Nanobody recognition of a mycobacterial STAS domain

The target is a STAS domain-containing protein from Mycobacteriaceae.

Target sequence: MAVVSFTGTLDMRTTPQLMHALDAVIAQQPSAVIADLSSVDFMASAGMTVLITADEKCSAQTRFGVVTPDPITSRPMRLIGLHDFVSMFETLDEAVTALGGDDQPEPDQPSSAAPPPEPAPS

Starting nanobody, numbered sequentially along the chain: QVQLQESGGGLVQPGGSLRLSCAASGSIRKILSMGWYRQTPGNQRELVATINTKGKIDYADSLKGRFTISRENAENTVYLQMNSLKPEDTAIYYCKYLVILTTGDLDLYWGQGTQVTVSS

A model of the two together, with the target as the first chain:
């Protein structure tokens, strides 16, 4: 399980750094990736696009979740319906509990009977 | 910068069927979610069905089994198959899209609505 924390503003200028950090963590194929936005004080739509993109890059074996305790981040995401697409949590502890309790074996990947390893890039 | 074209509404007798469609066009990079809502006069829009690119489908409980949502990715189109229609299904039906625009922005779009009338 990996946690990526961000602070400050998520907009067009800063989201490349967010995406790069998430890409690096996803490439390690952890059981789960958590984007912790508890210290983010502004979220533009570009930030939400990065979260959706990161979730899509996660393999079937990697779960993705977002921590948004502050309405300044969670309200815009809910207004556009992002919670129907990406798992959102109010606290890091909730995210760890929900995503960390169901580990899958890395070399014993899902398949039709016993699913084959996910050939995800990096 | 996105336009939604709804079709398939109209007048039908009780027990009949209709298939609604909603095609999206414009500056779309990716469609994330599509859905159908309906509204009767004096009431708020209510959920009918949604489908997302992860294959998650949600229906309003009262409509489960009679209505089926589906999509055609190649044509950016969502459908609603409505079977066993009842007079209480009479409403204006709206499609809704959640999209990533070619600018990278994330936005919601609503159709203008199509009337469905179920009466003998």
């Amino acid at each position: 399980m990996a946690v990526v924390s961000f602070t400050g503003t998520l907009d067009m200028r800063t989201t490349p750094q967010l995406m790069h950090a998430l890409d690096a963590v996803i490439a390690q194929q952890p059981s789960a990736v958590i984007a912790d936005l508890s210290s983010v004080d502004f979220m533009a739509s570009a930030g939400m696009t990065v979260l959706i993109t990161a979730d899509e890059k996660c393999s079937a074996q990697t779960r993705f979740g977002v921590v948004t305790p502050d309405p300044i981040t969670s309200r815009p995401m809910r207004l556009i319906g992002l919670h129907d697409f990406v798992s959102m949590f109010e606290t890091l502890d909730e995210a760890v509990t929900a995503l960390g309790g169901d580990d899958q074996p890395e070399p014993d990947q899902p398949s039709s009977a016993a699913p084959p390893p996910e050939p995800a890039p990096s | 910068q996105v336009q939604l074209q709804e079709s398939g509404g109209g007048l039908v007798q009780p027990g009949g069927s209709l298939r609604l469609s909603c095609a999206a066009s414009g500056s779309i990079r990716k469609i994330l979610s599509m859905g159908w809502y309906r509204q009767t006069p004096g009431n708020q829009r209510e959920l009918v069905a949604t489908i997302n690119t992860k294959g998650k489908i949600d229906y309003a409980d009262s409509l489960k089994g009679r209505f089926t949502i589906s999509r055609e990715n190649a044509e950016n189109t969502v459908y609603l198959q409505m079977n066993s229609l009842k007079p209480e299904d009479t409403a204006i039906y709206y499609c809704k899209y959640l999209v990533i625009l070619t600018t990278g922005d994330l936005d919601l779009y609503w159709g203008q609505g199509t009337q469905v009338t179920v009466s003998s």

All structures and outcomes here are computed predictions, and none has been measured.

1. Mutating the nanobody at N52G in CDR2 and L98E in CDR3 is predicted to be deleterious. The pair removes an amide and trades a hydrophobic side chain for an acid. Neither the starting design nor the variant has a reliably modelled binding mode, so contacts cannot explain the difference. The starting design remains the current lead.

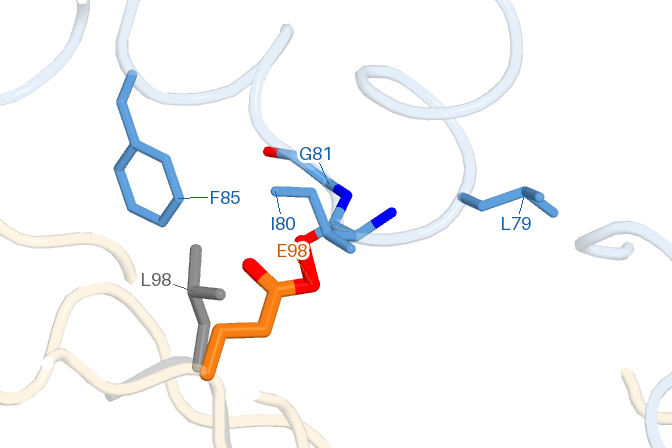
The L98E site near target L79, I80, G81 and F85, with the old side chain gray, the new one orange and target residues blue. Here and below, any dashes link polar atoms that lie close in one sampled model; a bond that most other predictions lack is treated as absent in the text.

2. With L106R and L108F, both in CDR3, the nanobody comes out behind in the prediction. One leucine gives way to a cation and the other to an aromatic ring. Placement on the target is still uncertain, and the two effects cannot be separated.

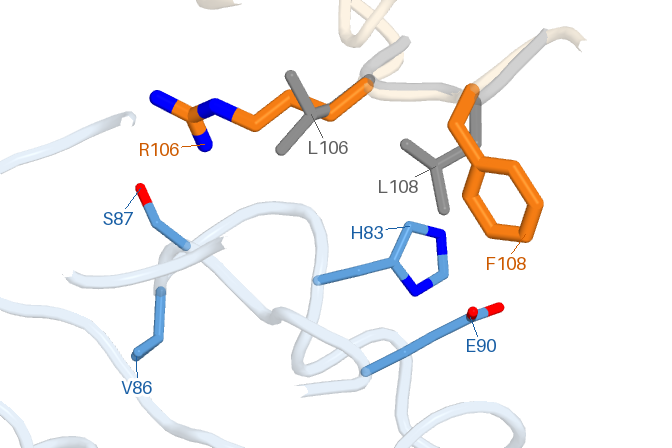
Mutations L106R and L108F, shown with target H83, V86, S87 and E90.

3. L32R in CDR1, combined with L106I, is expected to reduce affinity. The first adds a positive charge, while the second moves a side-chain branch closer to the backbone. Again there is no dependable structure to interpret.

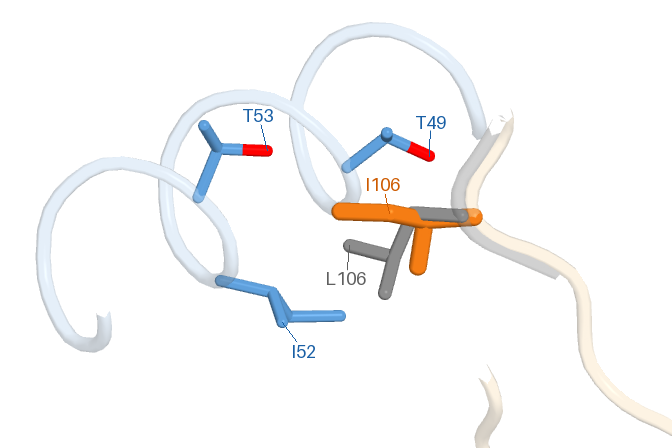
The L106I site with target T49, I52 and T53.

4. L32R alone is also predicted to be deleterious. Arginine is thus unfavorable here without any change at position 106, although the unresolved binding mode leaves the reason open. The starting design is still the current lead.

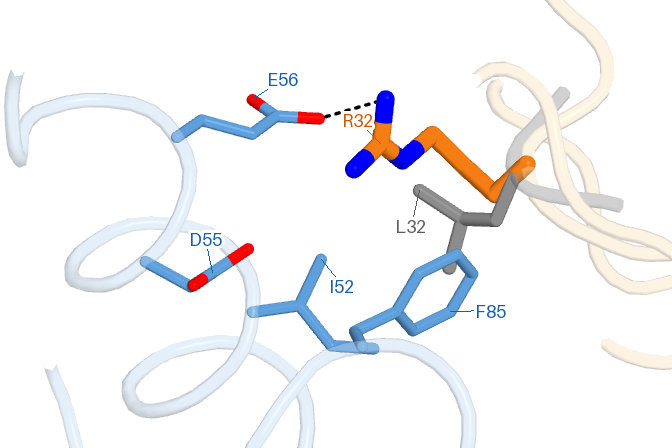
Mutation L32R with target I52, D55, E56 and F85.

5. L32Y together with T53I in CDR2 is predicted to stabilize the complex. A well-defined binding mode now appears. Nanobody Y32 lies against target I52 and F85 and hydrogen-bonds to target D55, while nanobody I53 rests against target E56. Tyrosine plausibly suits this boundary between nonpolar and acidic surface because it offers both a ring and a hydroxyl. This round alone cannot divide the credit, and both mutations enter the current lead.

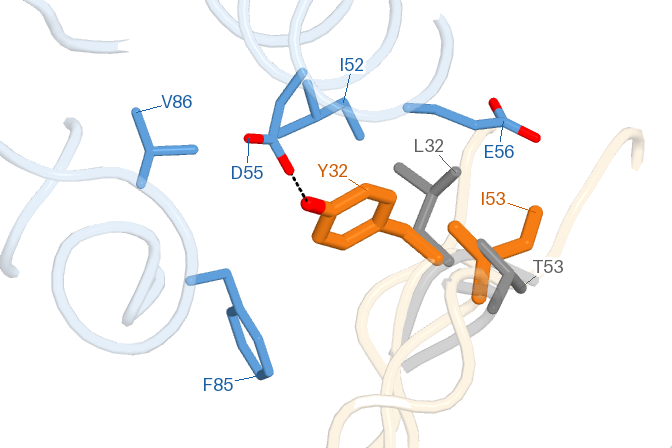
Mutations L32Y and T53I with target I52, D55, E56, F85 and V86.

6. Predicted affinity increases with S33A in CDR1. Serine and alanine both touch target F85, so the partner is unchanged. Removing a hydroxyl beside a phenyl ring may spare the cost of burying a polar group. A33 is carried forward.

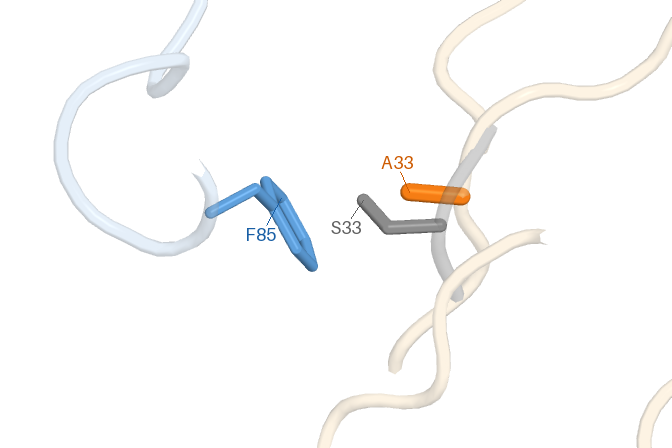
Mutation S33A beside target F85.

7. The reversion Y32L is predicted to destabilize the complex severely. Tyrosine had joined target I52, F85 and D55, whereas with leucine the nanobody no longer settles into a credible position. Because I53 is still present, the result shows that it is not enough without a suitable residue at position 32. The current lead keeps Y32.

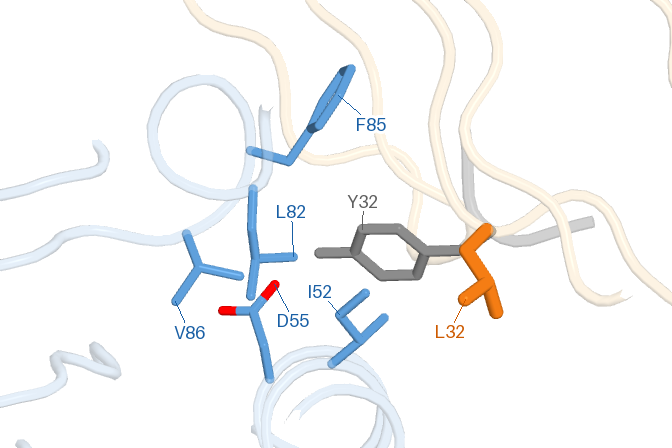
Mutation Y32L with target I52, D55, L82, F85 and V86.

8. The pair K30L in CDR1 and L98R comes out behind in the prediction. Nanobody K30 had formed a salt bridge with target E56, which leucine can only touch. L98 had nestled against target I80 and F85; arginine keeps I80 and hydrogen-bonds to its backbone, but leaves F85. The nanobody shifts, and its K54 gains a salt bridge with target D55 while losing contact with E56. The bond from Y32 to target D55 and the contact of nanobody T50 with target F85 also disappear. The new polar interactions apparently fail to repay these losses, and neither mutation is kept.

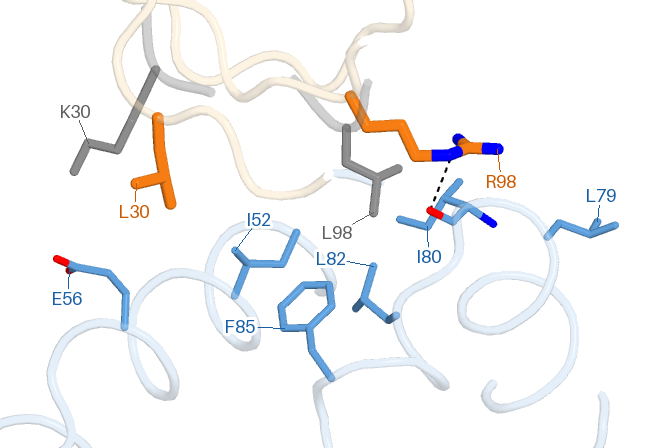
Mutations L98R and K30L with target I52, E56, L79, I80, L82 and F85.

9. When Y32L is paired with L106I, predicted affinity decreases sharply. In the current lead, L106 sits among target M48, I52, I80 and L82, and its backbone hydrogen-bonds to target S45. The variant has no trustworthy binding mode. Since Y32L does the same by itself, little can be concluded about isoleucine at 106.

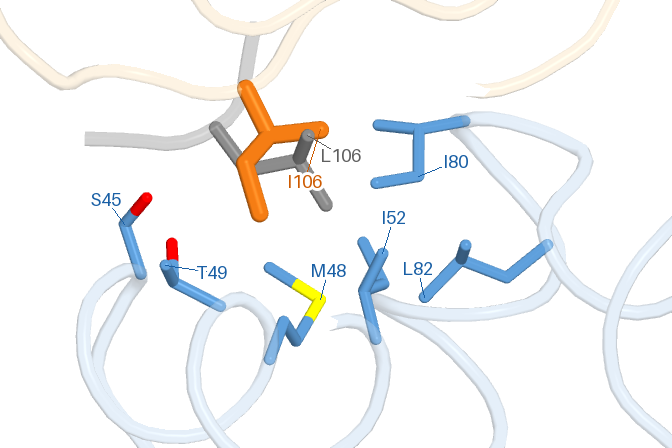
The L106I site with target S45, M48, T49, I52, I80 and L82.

10. L108D is predicted to be beneficial. Aspartate maintains the contact that leucine made with target I80, and nanobody K96 gains a hydrogen bond to the I80 backbone. One possible reading is that the carboxylate helps orient this lysine, and that position 108 does not need a large hydrophobic group. D108 joins the current lead.

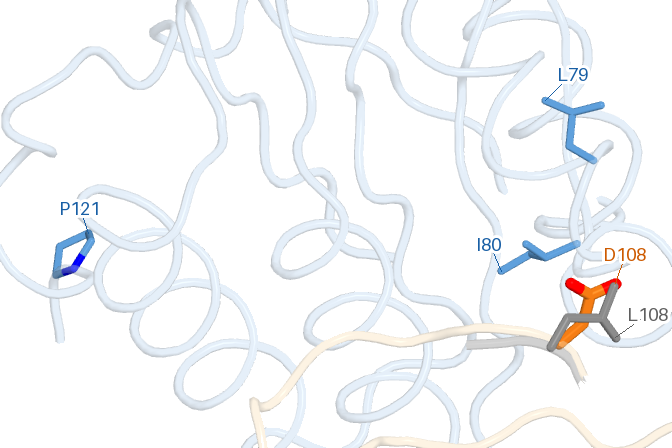
Mutation L108D with target L79, I80 and P121.

11. Y32H is expected to reduce affinity. The smaller ring retains target I52 and touches E56, but gives up F85 and the hydrogen bond to D55. In CDR3, L106 picks up target T49 while I100 loses target I52. An aromatic ring as such seems insufficient, and tyrosine stays.

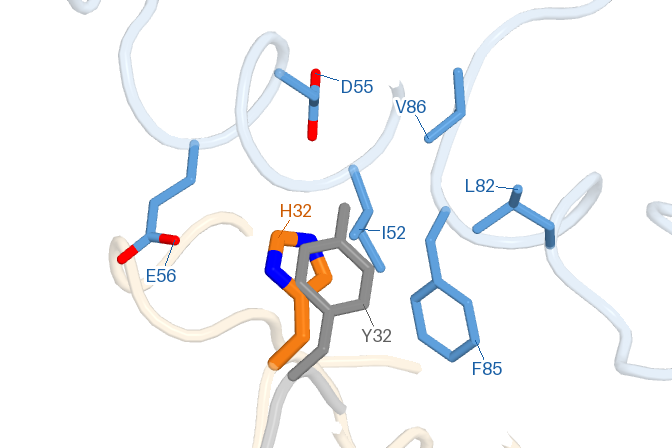
Mutation Y32H with target I52, D55, E56, L82, F85 and V86.

12. L98S comes out far behind in the prediction. Leucine had covered target I80, L82 and F85, and with serine the model cannot place the nanobody with any certainty. A short polar side chain probably leaves this hydrophobic patch unfilled. The setbacks with glutamate and arginine at 98 agree with a need for nonpolar bulk, although each came with a second mutation.

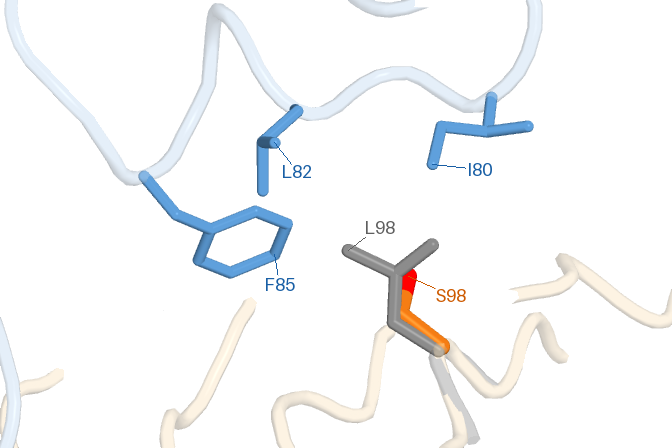
Mutation L98S with target I80, L82 and F85.

13. Y32T is predicted to be roughly neutral. Threonine keeps target I52 but reaches neither F85 nor D55. Nanobody K54 also loses its hydrogen bonds to the backbone of target D55 and C58, and L98 parts from target I80. The contacts do not explain why these losses cost so little. Tyrosine's ring and its bond to D55 are evidently not indispensable, but with no clear gain the current lead is unchanged.

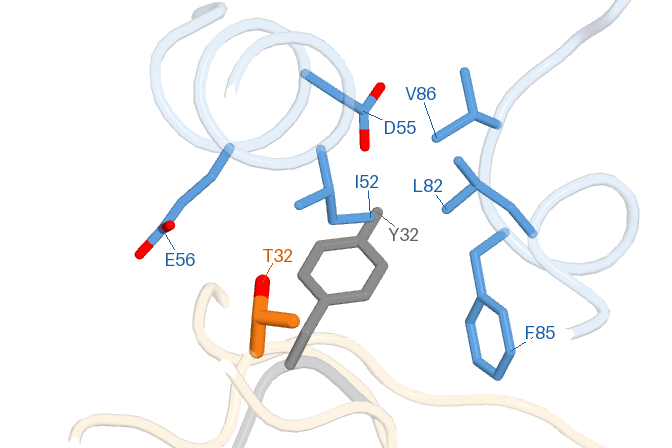
Mutation Y32T with target I52, D55, E56, L82, F85 and V86.

14. Y32G with N52S is expected to reduce affinity greatly. Glycine removes the side chain that met target I52, F85 and D55, while serine replaces an asparagine that only grazed target F85. No well-defined complex remains. The sensitivity of position 32 makes glycine the likelier cause, but this is not isolated.

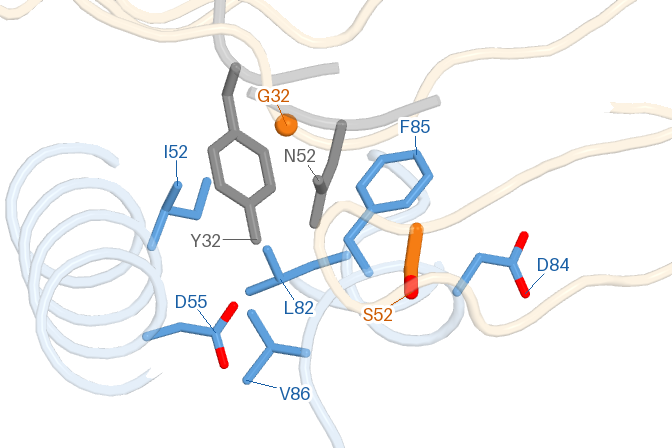
Mutations Y32G and N52S with target I52, D55, L82, D84, F85 and V86.

15. Combining Y32L with I53L is predicted to be strongly deleterious. A binding mode persists, in which L32 touches only target I52 and L53 lies against target E56 as isoleucine did. Framework residue Y37 gains contact with target D84, but CDR3 loosens: I100 leaves target I52, D105 leaves target S45, and the G104 backbone loses its hydrogen bond to target T49. Every return to leucine at 32 has fared badly, so that mutation probably accounts for much of the loss.

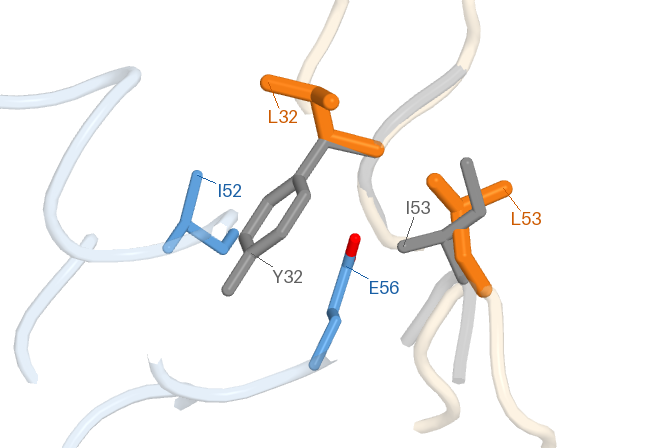
Mutations Y32L and I53L with target I52 and E56.

16. T50H in CDR2 with I100V is expected to enhance affinity. Threonine touched target F85, and histidine extends across both D84 and F85, a neighborhood that may suit a polar ring. The shorter valine keeps target T49 but releases I52. Nanobody K54 gains side-chain packing with target D55, while Y37 loses a hydrogen bond to target D84. Neither mutation is tested alone, and both are retained.

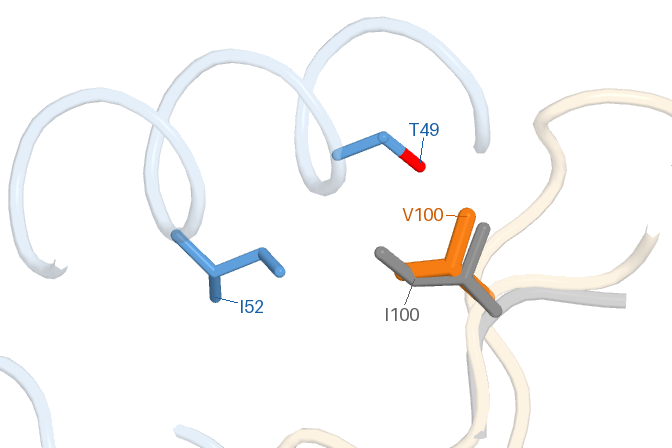
The I100V site with target T49 and I52.

The round 16 design is the best overall. It carries L32Y, S33A, T50H, T53I, I100V and L108D, has a confidently modelled interface, and comes out far ahead of the start in the prediction.

Final nanobody sequence: QVQLQESGGGLVQPGGSLRLSCAASGSIRKIYAMGWYRQTPGNQRELVAHINIKGKIDYADSLKGRFTISRENAENTVYLQMNSLKPEDTAIYYCKYLVVLTTGDLDDYWGQGTQVTVSS

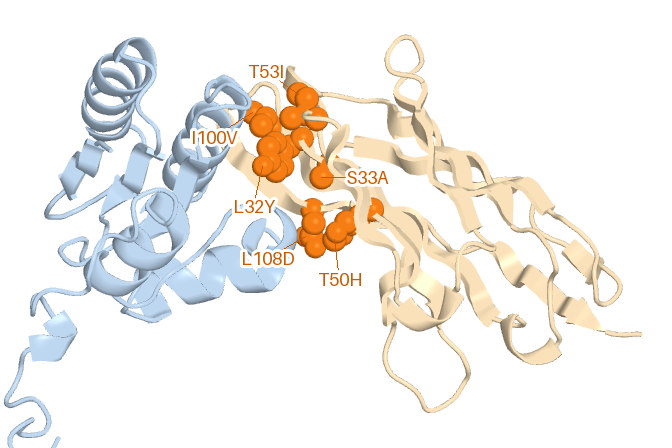
The final complex, with the target pale blue, the nanobody pale orange and side chains that differ from the start as orange spheres.

The predictions favor a binder that covers the hydrophobic surface formed by target M48, I52, I80, L82 and F85. Nanobody L98 and L106 supply aliphatic bulk, with the evidence clearest at 98, and alanine is preferred to serine at 33 beside target F85. Position 32 is best served by tyrosine, which in the final model touches target I52, L82 and F85 and bonds to D55, though threonine does about as well.

Around this core, the favored design meets the target's acidic residues with K30 paired to E56, I53 against E56, K54 along D55 and E56, and H50 over D84 and F85. Hydrogen bonds run from K54 to the target backbone at D55 and C58, and from K96 to the backbone at I80, where aspartate is preferred to leucine at nanobody position 108. In CDR3, V100 touches target T49, and the backbone at G104 and L106 bonds to target T49 and S45. The predictions disfavor leucine, histidine and arginine at nanobody position 32 and serine at 98. On evidence from paired mutations only, they also argue against glycine at 32, a charge at 98 and loss of the lysine at 30.